Reading a nanobody interface on a VPS37 domain

The surface covered by this nanobody was a largely helical stretch of a VPS37 C-terminal domain-containing protein from Ambrosia artemisiifolia, where hydrophobic side chains lay among charged ones.

Target sequence: MIIRTSELASAQEKLNDLTKQKAEILKSYSPGSLLHKLQESMDKTDEESETLHQQLLDKEIDLATFVQRYKKLRVVYHKRALTHLAAKTSVVG

Starting nanobody: QVQLVESGGGLVQAGGSLRLSCAASGSISSYFVLGWYRQAPGKQRELVAAILDNGRTAYADSVKGRFTLSRDNAKNTVYLQMNSLKPEDTAVYYCNVDDDDEYWGQGTQVTVSS

Backbone model:
Amino acid sequence: MIIRTSELASAQEKLNDLTKQKAEILKSYSPGSLLHKLQESMDKTDEESETLHQQLLDKEIDLATFVQRYKKLRVVYHKRALTHLAAKTSVVG
Amino acid sequence: QVQLVESGGGLVQAGGSLRLSCAASGSISSYFVLGWYRQAPGKQRELVAAILDNGRTAYADSVKGRFTLSRDNAKNTVYLQMNSLKPEDTAVYYCNVDDDDEYWGQGTQVTVSS
Repeated sequence: MIIRTSELASAQEKLNDLTKQKAEILKSYSPGSLLHKLQESMDKTDEESETLHQQLLDKEIDLATFVQRYKKLRVVYHKRALTHLAAKTSVVG
Repeated sequence: QVQLVESGGGLVQAGGSLRLSCAASGSISSYFVLGWYRQAPGKQRELVAAILDNGRTAYADSVKGRFTLSRDNAKNTVYLQMNSLKPEDTAVYYCNVDDDDEYWGQGTQVTVSS
């Protein structure tokens, strides 16, 4: 077998990640609990986006206000989605 | 850093139609909102139409039913179809992504004669 430096580095990174995850589980919150809280926050932000859109349709806010608030909610949702993906890929199933 | 170029403006009689184009130098799918704005002489720039990252569109009351947004992601271009034009629609039209005050193009002039 020809061992390539990139394959060895990848295997070492995965081993380090698993060791770190074990230590975190022993010291603090369940990883599953943290992922659940992140998912709840993303669901709430998504509900806020739909509520905001309904406010525009109901003419409670104008288009300019809607666009400004929609952009802010989408930034928050995007940040949480990336954090959730990163946490999910670091947890050994 | 995406540059936007507006085109398609011109002189048209009331009741006529024009289609404006907003051509982007790169992918527009990474932005959350693309909006069309207009500014008449002596007036503040106003947002008239927006297309969201999920493809939904929204319009100011003054243009609803007359203006239609569409998007061609392969060409990185958004179109504003303007029908039943009125003299009050006379303005310079601009497109902008995510309401970014730092990146306004030169716009395209729309003039509607009575």

Numbering ran sequentially along each chain, not by an antibody scheme. All structures were computed, and every outcome came from comparing predicted interfaces, not from measurement. Each trial made substitutions in the parent, the best binder so far, and was judged against it.

Trial 1 made L52Q/D98H. The binder's L52, in CDR2, had packed against target F66 and Y70, while D98, in CDR3, touched target K71 and hydrogen-bonded to it through the backbone. These substitutions shifted predicted binding very unfavorably. No reliable pose emerged. A polar glutamine may have suited the aromatic patch poorly, but the two effects could not be separated.

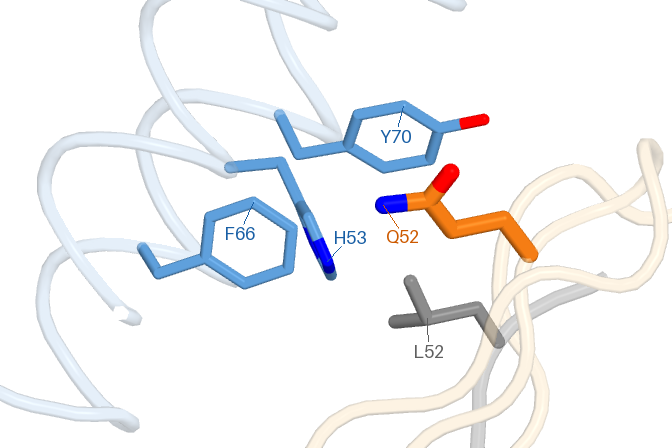
L52Q, with the old side chain gray, the new one orange, and target H53, F66 and Y70 blue. Dashes in these pictures mark polar contacts in a single prediction; a bond that most other predictions lack is treated as absent in the text.

Trial 2 made D53L/D98Y, replacing that same CDR3 aspartate and another in CDR2, which had a hydrogen bond to target Y70 and a salt bridge to target R74. Predicted engagement faded sharply. The binder again could not be placed with confidence, perhaps because a basic patch had lost its acidic partners.

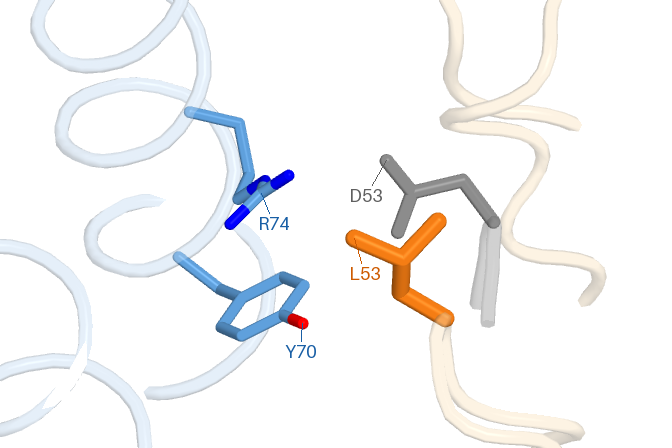
D53L beside target Y70 and R74.

Trial 3 made F32W/D100Y. The binder's F32, in CDR1, had rested on target R74, V75 and H78, while D100, in CDR3, had no stable contact. Predicted binding went up. Tryptophan kept the packing and hydrogen-bonded to target H78, tyrosine reached target V75, and binder D98 traded its backbone bond to target K71 for a salt bridge. Larger rings probably covered this helix better. The variant became the parent.

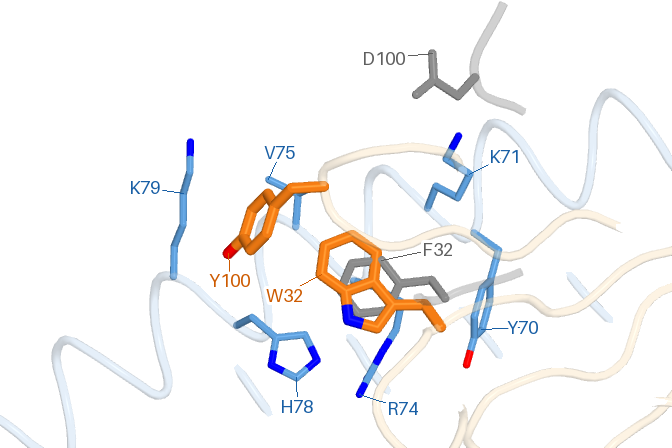
F32W/D100Y with target Y70, K71, R74, V75, H78 and K79.

Trial 4 made R56L in CDR2. The arginine had formed a salt bridge with target E50 and both packed against and hydrogen-bonded to target H53. Modelled in the complex, the variant seemed a weaker binder. Leucine retained only the packing, suggesting that arginine's charged tip mattered.

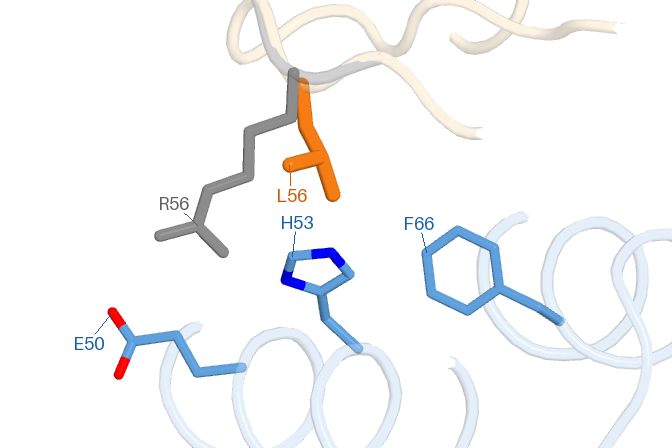
R56L near target E50, H53 and F66.

Trial 5 made A58L/D101N. The binder's A58, in CDR2, had only grazed target L56 and L63, and D101, in CDR3, had no lasting contact. The pair shifted predicted binding favorably and was carried forward. Leucine packed against target L56, L63 and F66, and binder Y100 now reached target K79, while N101 stayed unengaged. Filling the hydrophobic patch was a plausible cause, though removing a charge may also have helped.

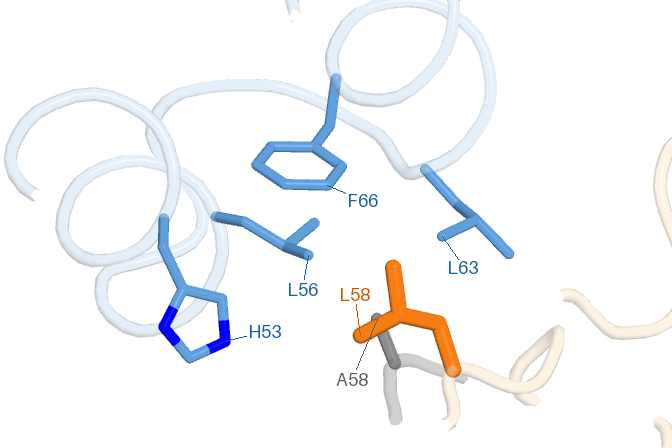
A58L among target H53, L56, L63 and F66.

Trial 6 made D53N. The aspartate had packed and hydrogen-bonded against target Y70 and paired with target R74. Predicted engagement faded. Asparagine kept the hydrogen bond but lost the packing and salt bridge. Elsewhere, target K59 gained a bridge to binder D61 but came close to the like-charged binder K64. Since the two side chains were similar in size, the missing charge was the likeliest cause.

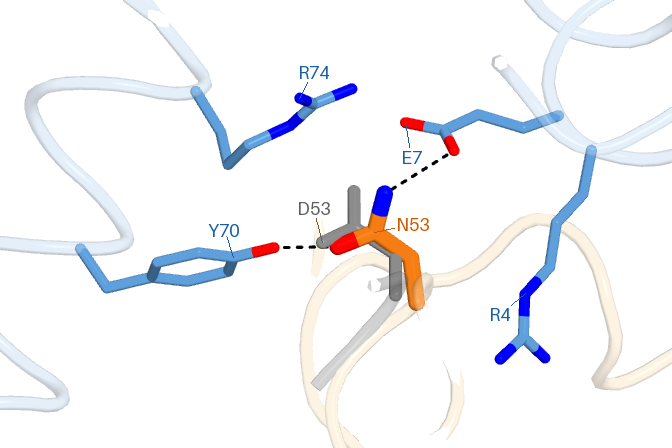
D53N with target R4, E7, Y70 and R74, the old binder overlaid on the new pose.

Trial 7 made L58Y/Y100E. The leucine had sat against target L56, L63 and F66, and the tyrosine against target V75 and K79, with a hydrogen bond to the latter's backbone. Predicted binding went down steeply. Y58 kept the packing and added contact with target H53, including a hydrogen bond, whereas E100 scarcely reached target V75. The lost ring at 100 may have been costly, or the new one at 58 too bulky.

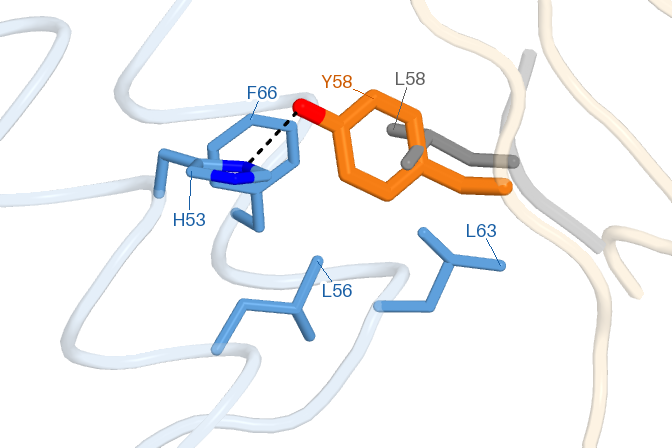
L58Y against target H53, L56, L63 and F66.

Trial 8 made W32F/Y100L, replacing the binder rings that covered target R74, V75, H78 and K79. The modelled variant appeared to bind more weakly. Phenylalanine still packed but could not hydrogen-bond to target H78, and leucine found no stable contact, suggesting that hydrophobicity alone was insufficient. Binder E102 also lost a salt bridge to target K71, while binder D61 gained one to target K59.

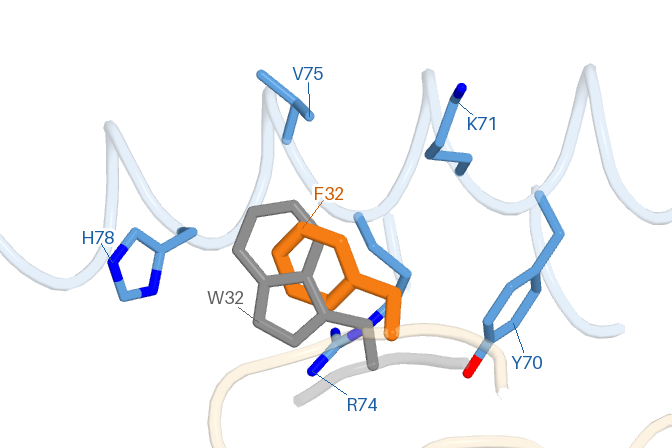
W32F with target Y70, K71, R74, V75 and H78.

Trial 9 made W32F/Y100D, exchanging the same rings along that helix for the starting residues. Predicted binding shifted unfavorably. Contacts changed much as in trial 8, with D100 unengaged, although binder D98 regained its backbone bond to target K71. The aromatic pair thus seemed to remain useful in the newer parent.

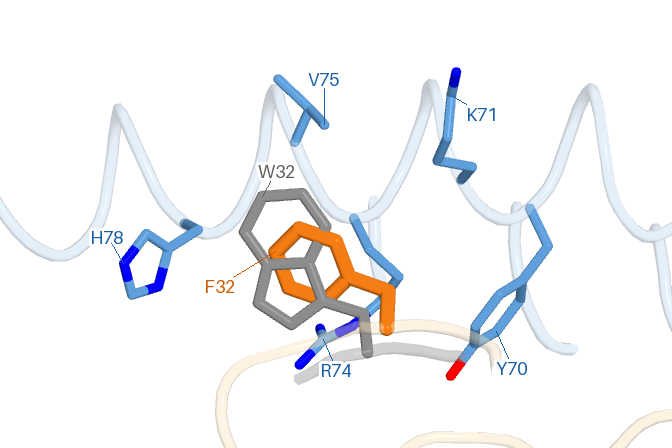
W32F beside target Y70, K71, R74, V75 and H78.

Trial 10 made W32L alone, at the tryptophan that lay on target R74, V75 and H78 and hydrogen-bonded to the histidine. Predicted engagement weakened. Leucine lost that bond and the V75 contact, while binder V33 left target Y70 and binder Y100 left target K79. Binder D53 gained packing on target R74 and a bond to H78, apparently too little to compensate. This isolated a contribution from tryptophan.

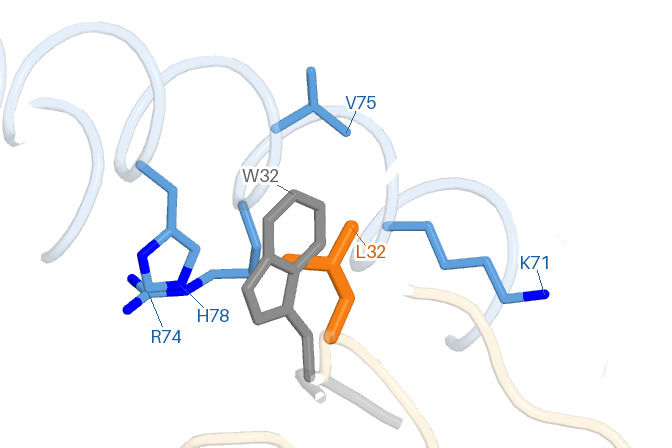
W32L near target K71, R74, V75 and H78.

Trial 11 made W32F/L58V, shrinking both the binder's ring at target H78 and its leucine at target L56, L63 and F66. Predicted binding went down. Phenylalanine lacked the H78 hydrogen bond and valine fell short of F66. Either loss could have outweighed the new contacts made by binder D53 and D61.

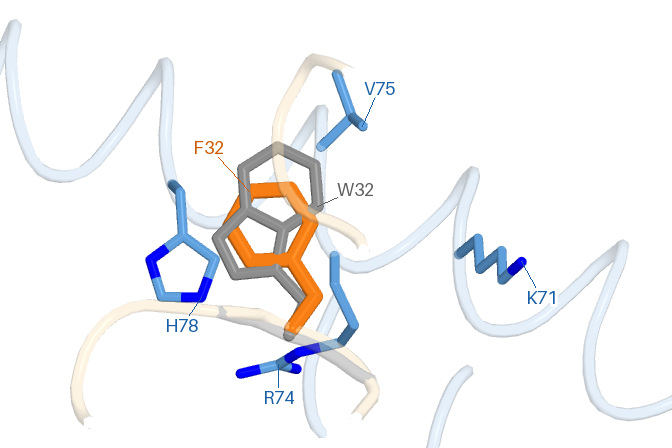
W32F with target K71, R74, V75 and H78, the old binder overlaid on the new pose.

Trial 12 made E102S in CDR3, where the glutamate had formed a salt bridge with target K71. In the model, the variant seemed a stronger binder, and it became the parent. Serine made no stable contact, so the contacts did not explain the gain. With binder D98 also available to K71, the glutamate may have been dispensable.

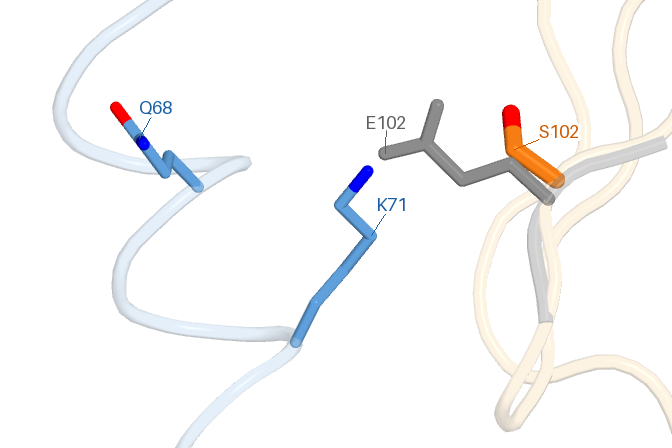
E102S near target Q68 and K71.

Trial 13 made N54D in CDR2, where the asparagine had just brushed target E50 and Y70. The substitution moved predicted binding in an unfavorable direction. Aspartate put a negative charge close to E50, and repulsion was the probable cost.

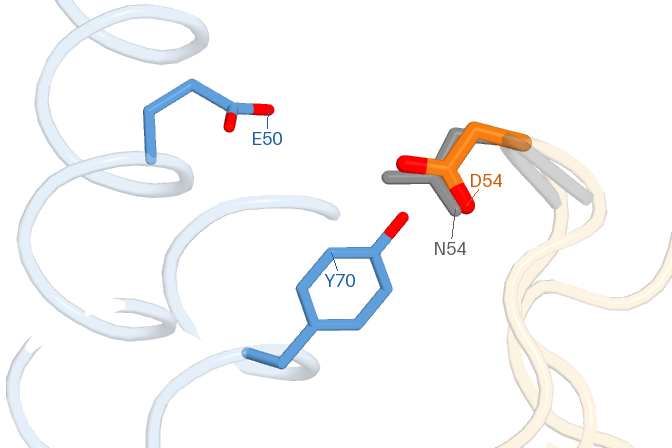
N54D beside target E50 and Y70.

Trial 14 made R56Y/Y59A in CDR2. The arginine had bonded to target E50 and H53, while the tyrosine only skimmed target L63. Predicted engagement fell markedly. Y56 merely packed on H53, A59 still skimmed L63, and binder V33 lost target V67, though binder D53 gained packing on target R74. Losing arginine's polar bonds probably hurt, as in trial 4, but the alanine could have added to the damage.

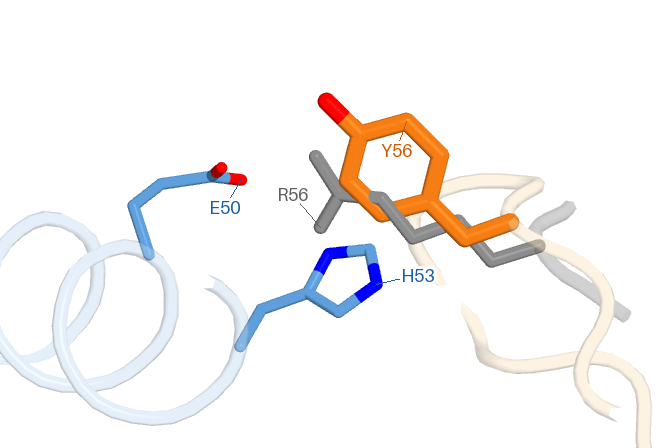
R56Y with target E50 and H53.

Trial 15 made L52V/L58F. Both binder leucines had touched target F66, with L52 also on target Y70 and L58 on target L56 and L63. Predicted binding dropped. Valine lost F66, phenylalanine kept its predecessor's contacts and added target H53, and binder D98 lost its salt bridge to target K71. A larger residue at 58 apparently did not make up for a smaller one at 52, and may itself have fitted poorly.

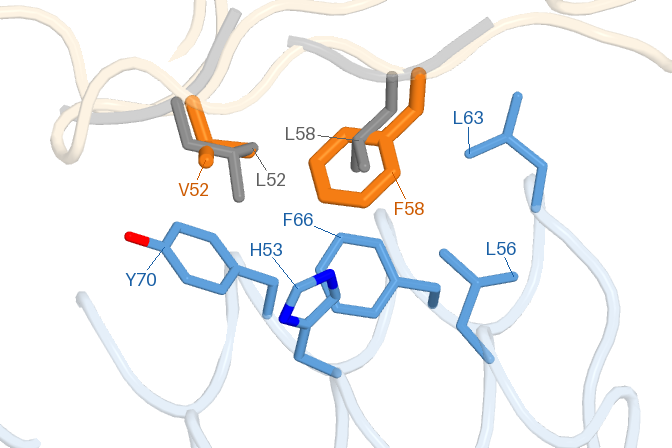
L52V/L58F among target H53, L56, L63, F66 and Y70.

Trial 16 made D53T/D98E. Binder D53 had bonded to target Y70 and R74, and binder D98 had packed against and paired with target K71. The modelled variant looked a far weaker binder. Threonine hydrogen-bonded to Y70 but only packed on R74. Glutamate kept the K71 bridge without the packing, and binder W32 now touched that lysine. The lost charge at 53 fitted trial 6, though the longer acid at 98 may have shared responsibility.

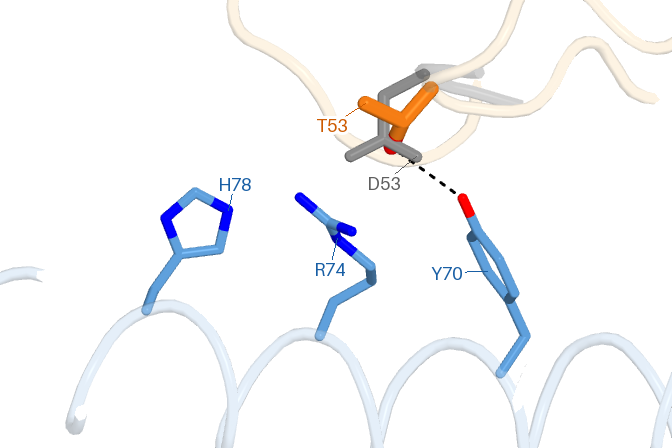
D53T with target Y70, R74 and H78.

Trial 17 made W32L in the parent that now carried S102, again removing the ring that lay over target R74 and V75 and bonded to H78. Predicted binding shifted unfavorably. Leucine kept all the packing partners this time, and binder D53 hydrogen-bonded to H78, so tryptophan's advantage probably lay in its broad ring, its own hydrogen bond, or both.

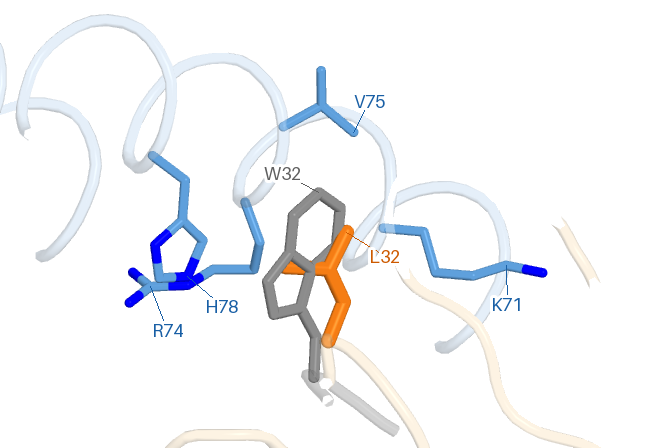
W32L against target K71, R74, V75 and H78.

The best design overall came from trial 12 and carried F32W/A58L/D100Y/D101N/E102S. It was predicted to bind far better than the start, with moderate confidence in the modelled interface.

Final nanobody: QVQLVESGGGLVQAGGSLRLSCAASGSISSYWVLGWYRQAPGKQRELVAAILDNGRTLYADSVKGRFTLSRDNAKNTVYLQMNSLKPEDTAVYYCNVDDYNSYWGQGTQVTVSS

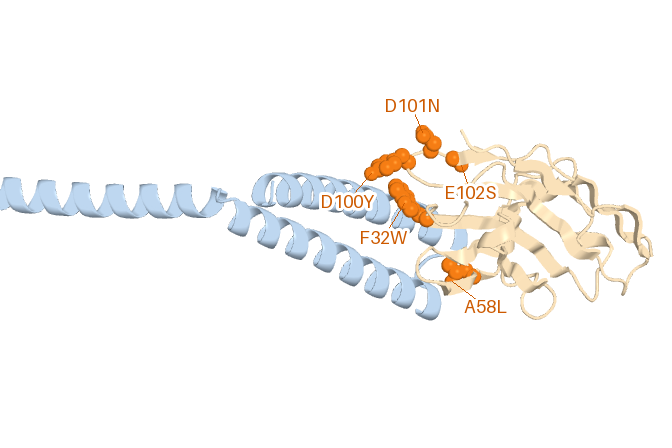
The final complex, with the target pale blue, the binder pale orange, and side chains differing from the start as orange spheres.

Against this target, the predictions favored hydrophobic packing flanked by matched charges. The best design set binder leucines at 52 and 58 over target L56, L63, F66 and Y70, supported by the untested V33 and framework L47. It placed tryptophan at 32 over target R74, V75 and H78, and tyrosine at 100 against target V75 and K79. Its salt bridges joined binder D53 to target R74, binder R56 to target E50, binder D98 to target K71 and binder D61 to target K59. Single substitutions supported W32, D53 and R56 most directly, while the preferences at 52, 58, 98 and 100 rested on combined changes.

The predictions disfavored shrinking binder residue 32, neutralizing 53 or 56, and placing an acid at 54 beside target E50. They also preferred serine to glutamate at 102, so not every available salt bridge appeared worth keeping.